Student: I'm starting from this 74-residue minibinder: FNNLAELKRAIGNLMLIVLVIKQLSDQKEEYQAVYDELAALYKEVSASSDESKLDEFTERFDAIAEKYHALQDQ

Its target is a DUF11 domain-containing protein from Sphingomonadales: MSIARGLASSLAVAAFAFAGVAEARVSTDSSVYVERGSRGDMRTLENVDSLSPGDRIVTIVRWKRQDGRGGFTITNPLPEAVAYQSSGQPYEEVSVDGGRTWGRLGTLRIGTRLASPEDVTHVRWHIPARRAAQGRGQIAYSGIVR

Predicted starting complex, target first:
């Protein structure tokens, strides 16, 4: 087995607890859940010993508006150890070039090829004003450990 | 979606998300119903090799996803 094997198995809660970047009037907090055992057993990241390639995770980003009004955007980088899958949110945008350009997965290209979920470096969501007016909410998205 | 395999992965991903959201929510019965609809569709898509059904299955997936989003908007 290679040295890379040890690095993947030693990933910790802090590596996956990164909260997204939001406008100054919005705070965010995140939690990570890992699928274990039989289908439907989702455990918090701090309740597992390690992560292995192929593990399915769900990240929950909770947001709370501090003040102000109108819509806003939440941007999350993907850790290198995690391949993005989906959020199930309408109008999500992804970047495959470190946040320089954005679009829907399925429209972005790397050179001549269509980008795939494994290429995603960042994800962002536009929270419309009507939803932001609720004062708080959450976004969930899935990934697979590499 | 370009094929049934992509749709199946999307359904499976949303199922996983819904399980976590249900765990955290006071609306457990409502999220369970969404999960059950997704699981039934996932089973149908997994059993199919007929790519011509992609549009029909996608419409059904989108309808279930709308129910999920409606719960999020409450």
């Amino acid at each position: 087995m290679s040295i890379a094997r040890g690095l993947a198995s030693s990933l910790a809660v802090a590596a996956f607890a990164f909260a997204g970047v939001a406008e100054a009037r919005v705070s965010t907090d995140s939690s990570v859940y890992v699928e274990r055992g039989s289908r439907g057993d989702m455990r918090t990241l701090e309740n597992v010993d390690s992560l292995s390639p192929g593990d399915r995770i769900v990240t929950i980003v909770r947001w709370k508006r501090q003040d102000g009004r109108g819509g806003f955007t939440i941007t999350n980088p993907l850790p290198e150890a995690v391949a993005y899958q989906s959020s199930g949110q309408p109008y999500e945008e992804v970047s495959v070039d470190g946040g320089r350009t954005w679009g829907r997965l399925g429209t972005l290209r790397i050179g001549t090829r269509l980008a795939s979920p494994e290429d995603v470096t960042h994800v962002r969501w536009h929270i419309p004003a009507r939803r932001a007016a609720q004062g708080r909410g959450q976004i969930a998205y899935s990934g697979i450990v590499r | 979606f370009n094929n049934l395999a992509e749709l199946k992965r999307a359904i499976g991903n949303l199922m996983l998300i819904v399980l976590v959201i249900k765990q955290l929510s006071d609306q457990k019965e409502e999220y369970q119903a969404v999960y059950d609809e997704l699981a039934a569709l996932y089973k149908e898509v997994s059993a199919s090799s007929d790519e011509s059904k992609l549009d029909e299955f996608t419409e059904r997936f989108d309808a279930i996803a709308e129910k999920y989003h409606a719960l999020q908007d409450q």

How does the binder sit?

Tutor: Helix 1 lays Leu16, Ile17, Val20, Ile21 and Leu24 across the target's strands, around Tyr33, Val58, Ile60 and Ala140. On helix 3, His69 meets the target's Gly88–Pro90 loop, and Asp73 forms salt bridges with target Arg130 and Arg131. All structures and outcomes here are computed predictions, not measurements.

Student: Leu16 rests against target Glu35, Met42, Arg56 and Val58, His69 hydrogen-bonds to the target's Gly88 backbone, and Leu14 has no steady partner. Is binding lost with Leu14→Met/Leu16→Tyr/His69→Phe?

Tutor: Yes, predicted binding declines sharply, and the binder cannot be placed reliably. Phenylalanine cannot make histidine's side-chain hydrogen bond, which may matter, but these three changes can't be judged separately.

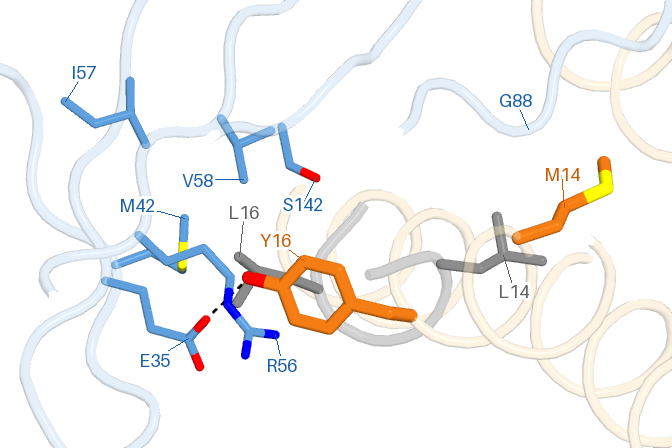
Leu16→Tyr and Leu14→Met, with old side chains gray, new ones orange, and target residues, including Glu35, Arg56 and Gly88, blue. These views use one predicted model apiece and draw its polar contacts as dashes; the text goes by what most predictions agree on, which may be fewer bonds.

Student: Ile17 nestles among target Val58, Ser87, Ala140, Tyr141 and Ser142. So if I introduce Ile17→Phe, does binding go down?

Tutor: Yes, it is predicted to drop steeply, leaving no dependable pose. The ring may not fit with the helix seated as it is.

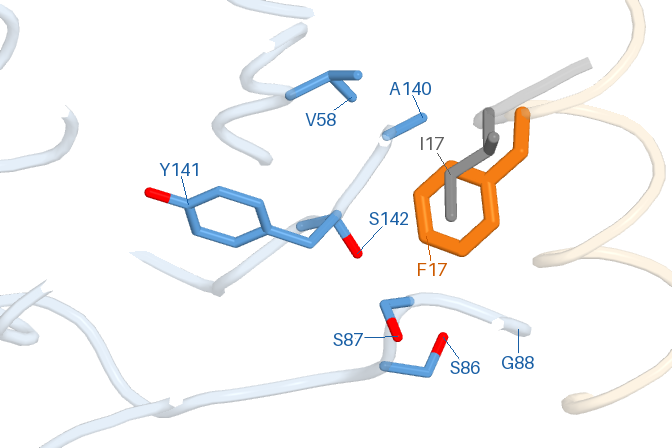
Ile17→Phe among target Val58, Ser87, Ala140 and Tyr141.

Student: Ile21 touches target Gln138 and Ala140. What does Ile21→Phe do to binding?

Tutor: It strengthens predicted binding, so this mutant becomes the baseline. Phe21 keeps both partners and reaches target Ile60, which binder Val20 releases, while Gln72 gains a hydrogen bond to target Gln138. The larger ring probably covers this nonpolar patch more fully.

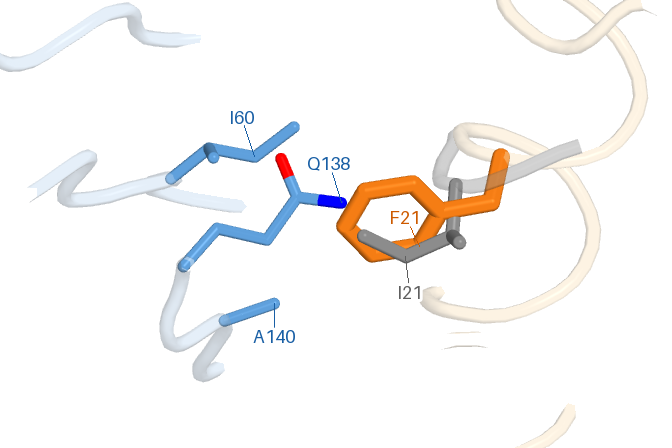
Ile21→Phe beside target Ile60, Gln138 and Ala140.

Student: Leu16 still lies against target Glu35, Met42, Arg56 and Val58. Is binding lost with Leu16→Tyr alone?

Tutor: Yes, modelled binding declines. Tyr16 stays against target Glu35 and Arg56 but leaves Met42 and Val58. In this pose, it seems to give up hydrophobic contact without earning a hydrogen bond.

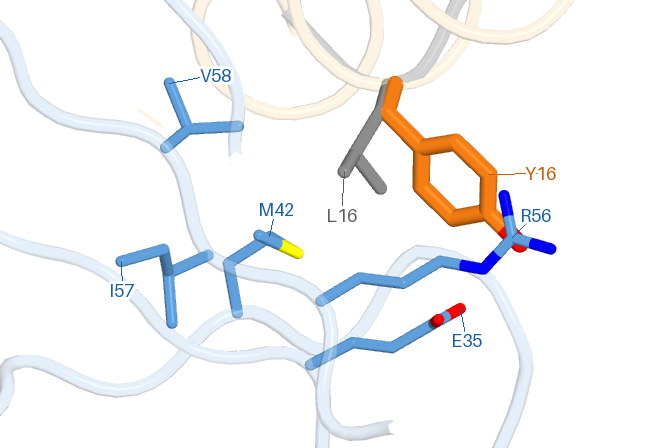
Leu16→Tyr with target Glu35, Met42, Arg56 and Val58.

Student: Leu19 leans on target Gly40. If I introduce Leu19→Met, does binding go down?

Tutor: No, it holds steady in the prediction, and the baseline stays. Met19 only grazes that glycine, suggesting this contact contributes little.

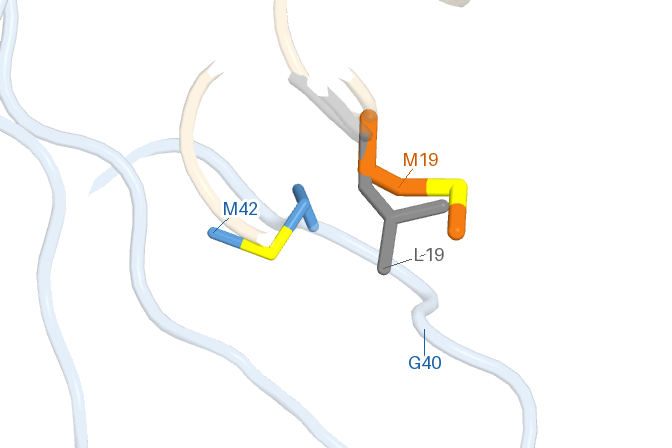
Leu19→Met near target Gly40 and Met42.

Student: Leu24 contacts target Tyr33, Tyr68 skims target Ala140, and Asp73 pairs with target Arg131. What does Leu24→Phe/Tyr68→Asn/Asp73→Tyr do?

Tutor: It greatly weakens predicted binding, and no trustworthy pose emerges. Removing the charge that pairs with arginine is a plausible cause, though either other change could contribute.

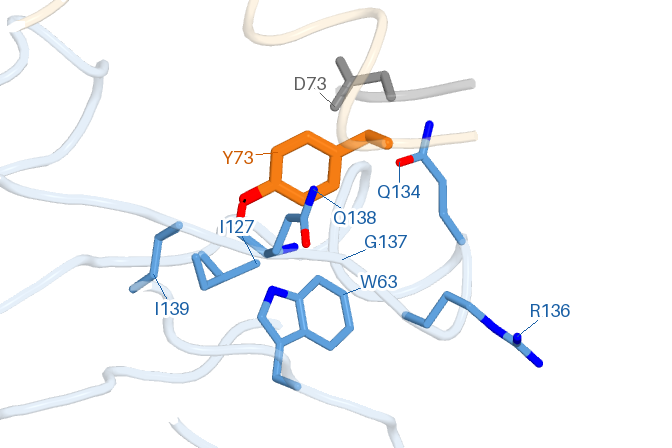
Asp73→Tyr with target Trp63, Gln134, Arg136 and Gln138.

Student: Ala10 brushes target Ser86, Leu19 meets target Gly40, and Phe21 covers target Ile60, Gln138 and Ala140. Is binding lost with Ala10→Glu/Leu19→Met/Phe21→Val?

Tutor: Yes, computed binding declines. Glu10 hydrogen-bonds to target Ser86 and Met19 contacts target Gly40 and Met42, but Val21 hardly reaches the ring's former partners. Since Met19 alone is neutral, the smaller side chain at 21 is the likeliest cause, although Glu10 isn't tested separately.

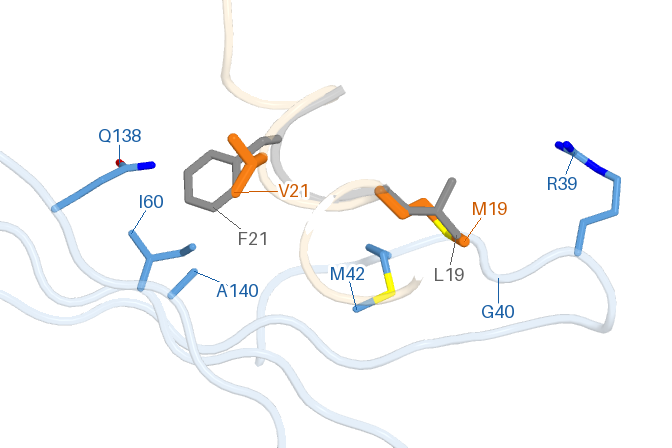
Phe21→Val and Leu19→Met with target Gly40, Met42, Ile60, Gln138 and Ala140.

Student: Leu16 and Ile17 share target Val58 among their partners, and Gln72 hydrogen-bonds to target Gln138. So if I introduce Leu16→Tyr/Ile17→Phe/Gln72→Thr, does binding go down?

Tutor: No, predicted binding goes up, making this the baseline. The pose shifts. Tyr16 hydrogen-bonds to target Glu35 while touching Met42 and Val58, Phe17 lies against target Ser86–Gly88 and Ala140–Ser142, and Thr72 bonds through its backbone to target Gln138. Binder Phe1 also reaches target Tyr91, and Glu6 pairs with target Arg104.

Tyr16 and Phe17 each hurt alone on earlier baselines, so the new seating may be what accommodates both rings. Thr72's share is unknown.

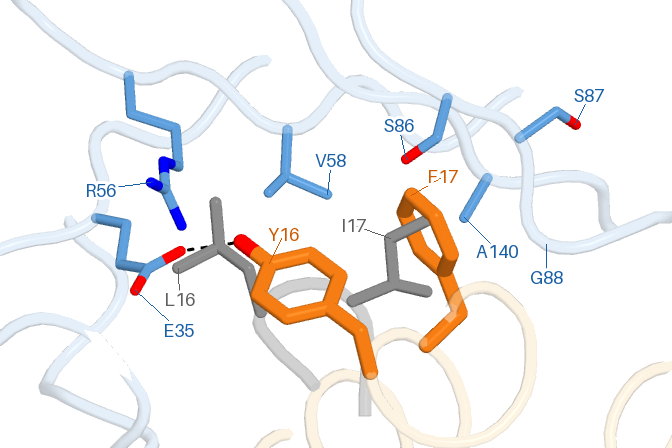
Ile17→Phe and Leu16→Tyr with target Glu35, Arg56, Val58, Ser87 and Ala140.

Student: With Phe17 spanning those two stretches of the target, what does Phe17→Val do to binding?

Tutor: It weakens it severely in the prediction, with no convincing placement for the binder. Valine is probably too short to bridge the surface that the ring covers.

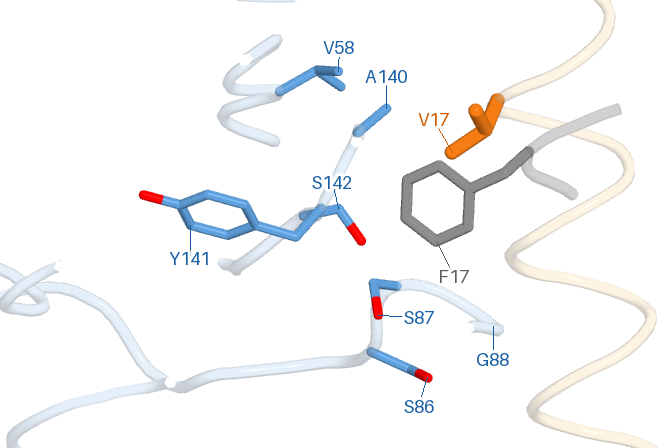
Phe17→Val amid target Ser86–Gly88 and Ala140–Ser142.

Student: Tyr16 bonds to target Glu35 and touches Met42 and Val58. Is binding lost with Tyr16→Met?

Tutor: Yes, expected binding falls a long way. Met16 makes only glancing contact with target Arg56, Gln85, Ser86 and Ser142. This pose appears to rely on tyrosine's ring and hydroxyl, and methionine offers neither.

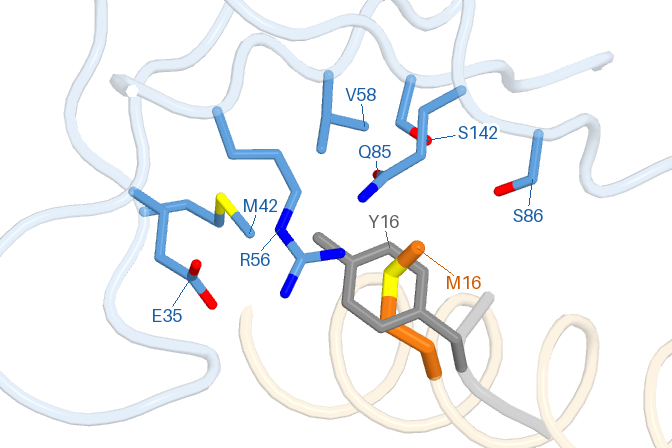
Tyr16→Met with target Glu35, Met42, Arg56 and Ser86.

Student: Leu19 now has no regular partner, Val20 contacts target Met42, Leu45 and Val58, and binder Phe61 rests on target Pro90. If I introduce Leu19→Gln/Val20→Pro/Phe61→Lys, does binding go down?

Tutor: Yes, modelled binding drops heavily. Gln19 and Pro20 find target Arg43, but Lys61 leaves the target, and Phe1 and Glu6 lose their partners. Proline may distort helix 1, and lysine is a poor substitute for a ring lying on proline; either could be responsible.

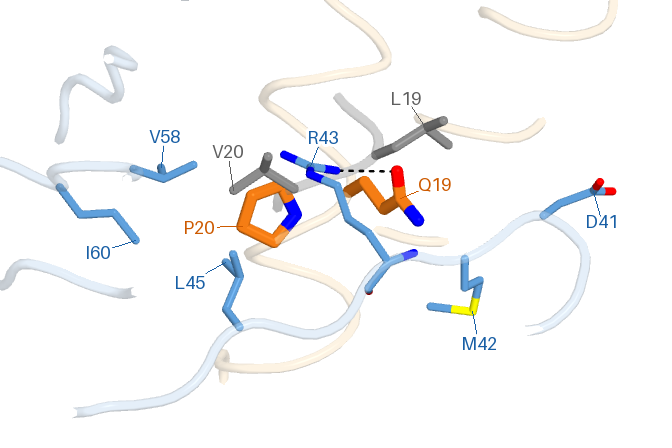
Val20→Pro and Leu19→Gln near target Met42, Arg43, Leu45 and Val58.

Student: Leu14 just brushes target Gly88. What does Leu14→Met do to binding?

Tutor: It strengthens predicted binding and joins the baseline. Met14 settles against target Pro90, probably helped by its longer, flexible chain. Tyr16 adds a hydrogen bond to target Arg56 and Tyr68 meets target Gly88, though Val20 and Gln23 shed some contacts. The first mutant contains this same change, so a poor combination doesn't condemn every member.

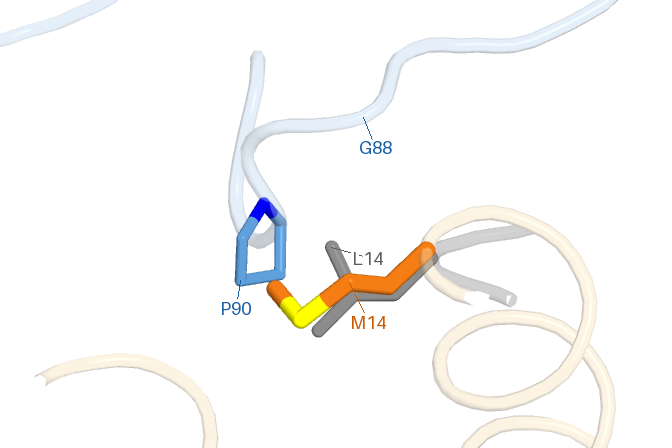
Leu14→Met beside target Gly88 and Pro90.

Student: Val20 now skims target Val58 and Ile60, while Glu66 and Asp73 form salt bridges with target Arg130 and Arg131, respectively. Is binding lost with Val20→Leu/Glu66→Gln/Asp73→Leu?

Tutor: Yes, computed binding declines sharply. Leu20 contacts target Leu45 and Val58, and Leu73 finds target Gln134 and Arg136, but both salt bridges vanish, as does Tyr16's bond to target Arg56. Added packing seemingly can't replace the charge pairs, though no change is isolated here.

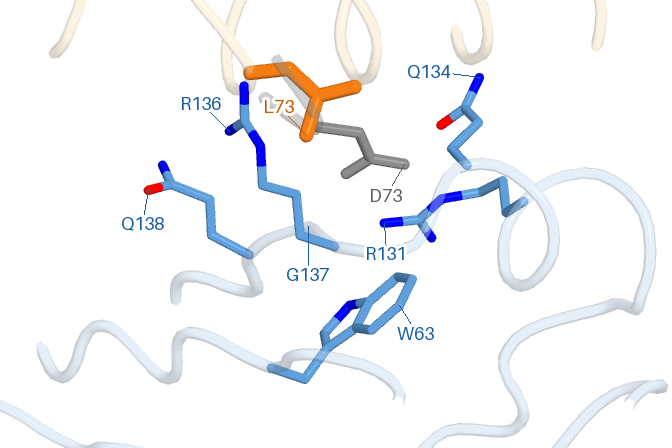
Asp73→Leu with target Arg131, Gln134, Arg136 and Gln138.

Student: Phe17 still lies along target Ser86–Gly88 and Ala140–Ser142. So if I introduce Phe17→Trp, does binding go down?

Tutor: Yes, it is predicted to drop. Trp17 adds hydrogen bonds to target Ser86 and the Ser87 backbone, yet Tyr16 loses hold of target Arg56. The bulkier ring may disturb its neighbor, costing more than the new bonds return.

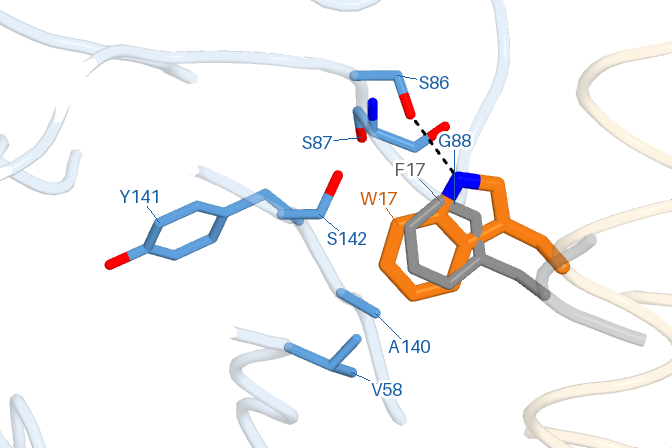
Phe17→Trp among target Val58, Ser86, Ser87 and Tyr141.

Student: Tyr16 hydrogen-bonds to target Glu35 and Arg56 and leans on Val58. What does Tyr16→Asp do?

Tutor: It weakens modelled binding drastically. Asp16 forms salt bridges with target Arg39 and Arg56 but sits near the negatively charged Glu35. The pose shifts, and binder Phe1, Glu6 and Met14 lose their partners. Charge repulsion and the missing ring probably both count.

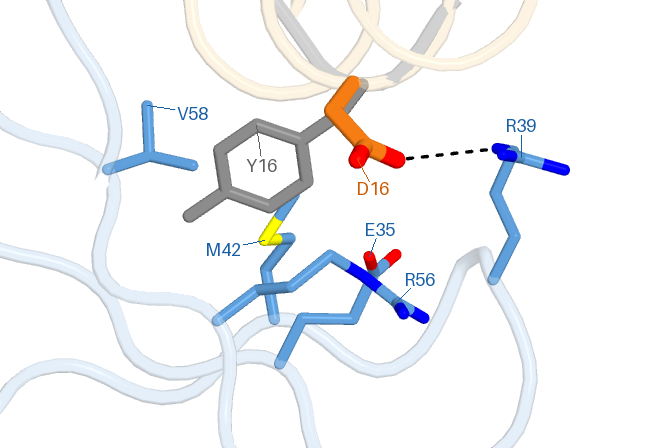
Tyr16→Asp, with the old binder laid onto the new pose, near target Glu35, Arg39 and Arg56.

Student: Phe17 covers its serine-rich patch, Gln23 bonds to the target's Gly40 backbone and touches Met42, and Leu24 meets target Tyr33. Is binding lost with Phe17→Tyr/Gln23→Arg/Leu24→Tyr?

Tutor: No, predicted binding is preserved, and the baseline stays. Tyr17 hydrogen-bonds to target Ser86 and Ser142, Tyr24 contacts target Tyr33 and Met42, and Arg23 scarcely reaches glutamine's former partners. Gains and losses may cancel, or each may be small.

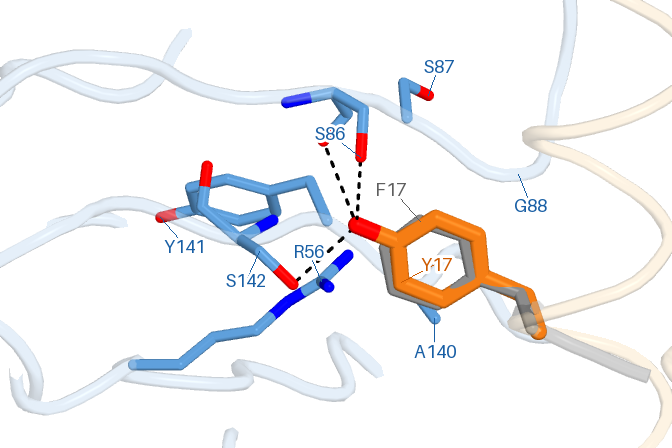
Phe17→Tyr with target Ser86, Ser87, Ala140 and Ser142.

Student: Which design comes out best, and what does this target want from a binder?

Tutor: The best carries Leu14→Met/Leu16→Tyr/Ile17→Phe/Ile21→Phe/Gln72→Thr. Its interface is confidently modelled, and it is predicted to bind far better than the start: FNNLAELKRAIGNMMYFVLVFKQLSDQKEEYQAVYDELAALYKEVSASSDESKLDEFTERFDAIAEKYHALTDQ

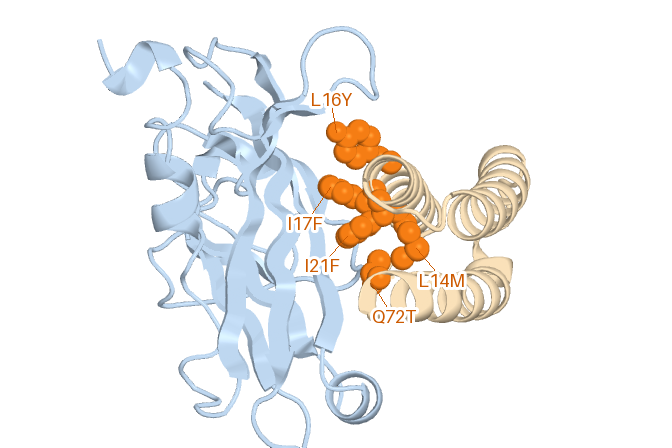
The whole final complex, with the target pale blue, the binder pale orange, and side chains that differ from the start as orange spheres.

Tutor: The predictions favor an aromatic face on helix 1. Position 16 suits tyrosine, bonding to target Glu35 and Arg56. Position 17 suits a single ring between target Ser86–Gly88 and Ala140–Ser142. Those two rings pay off when introduced together, alongside Thr72, in a shifted pose. Phenylalanine at 21 covers target Ile60 and Ala140, and flexible methionine at 14 reaches target Pro90.

On helix 3, the predictions favor keeping acids at 66 and 73 opposite target Arg130 and Arg131, and a ring at 61 against target Pro90, though that evidence comes from combined changes.

They argue against methionine or aspartate at 16, valine or tryptophan at 17, and, less certainly, valine at 21 or proline within helix 1. Extra hydrogen bonds or salt bridges don't assure better predicted binding when they come at the expense of these central contacts.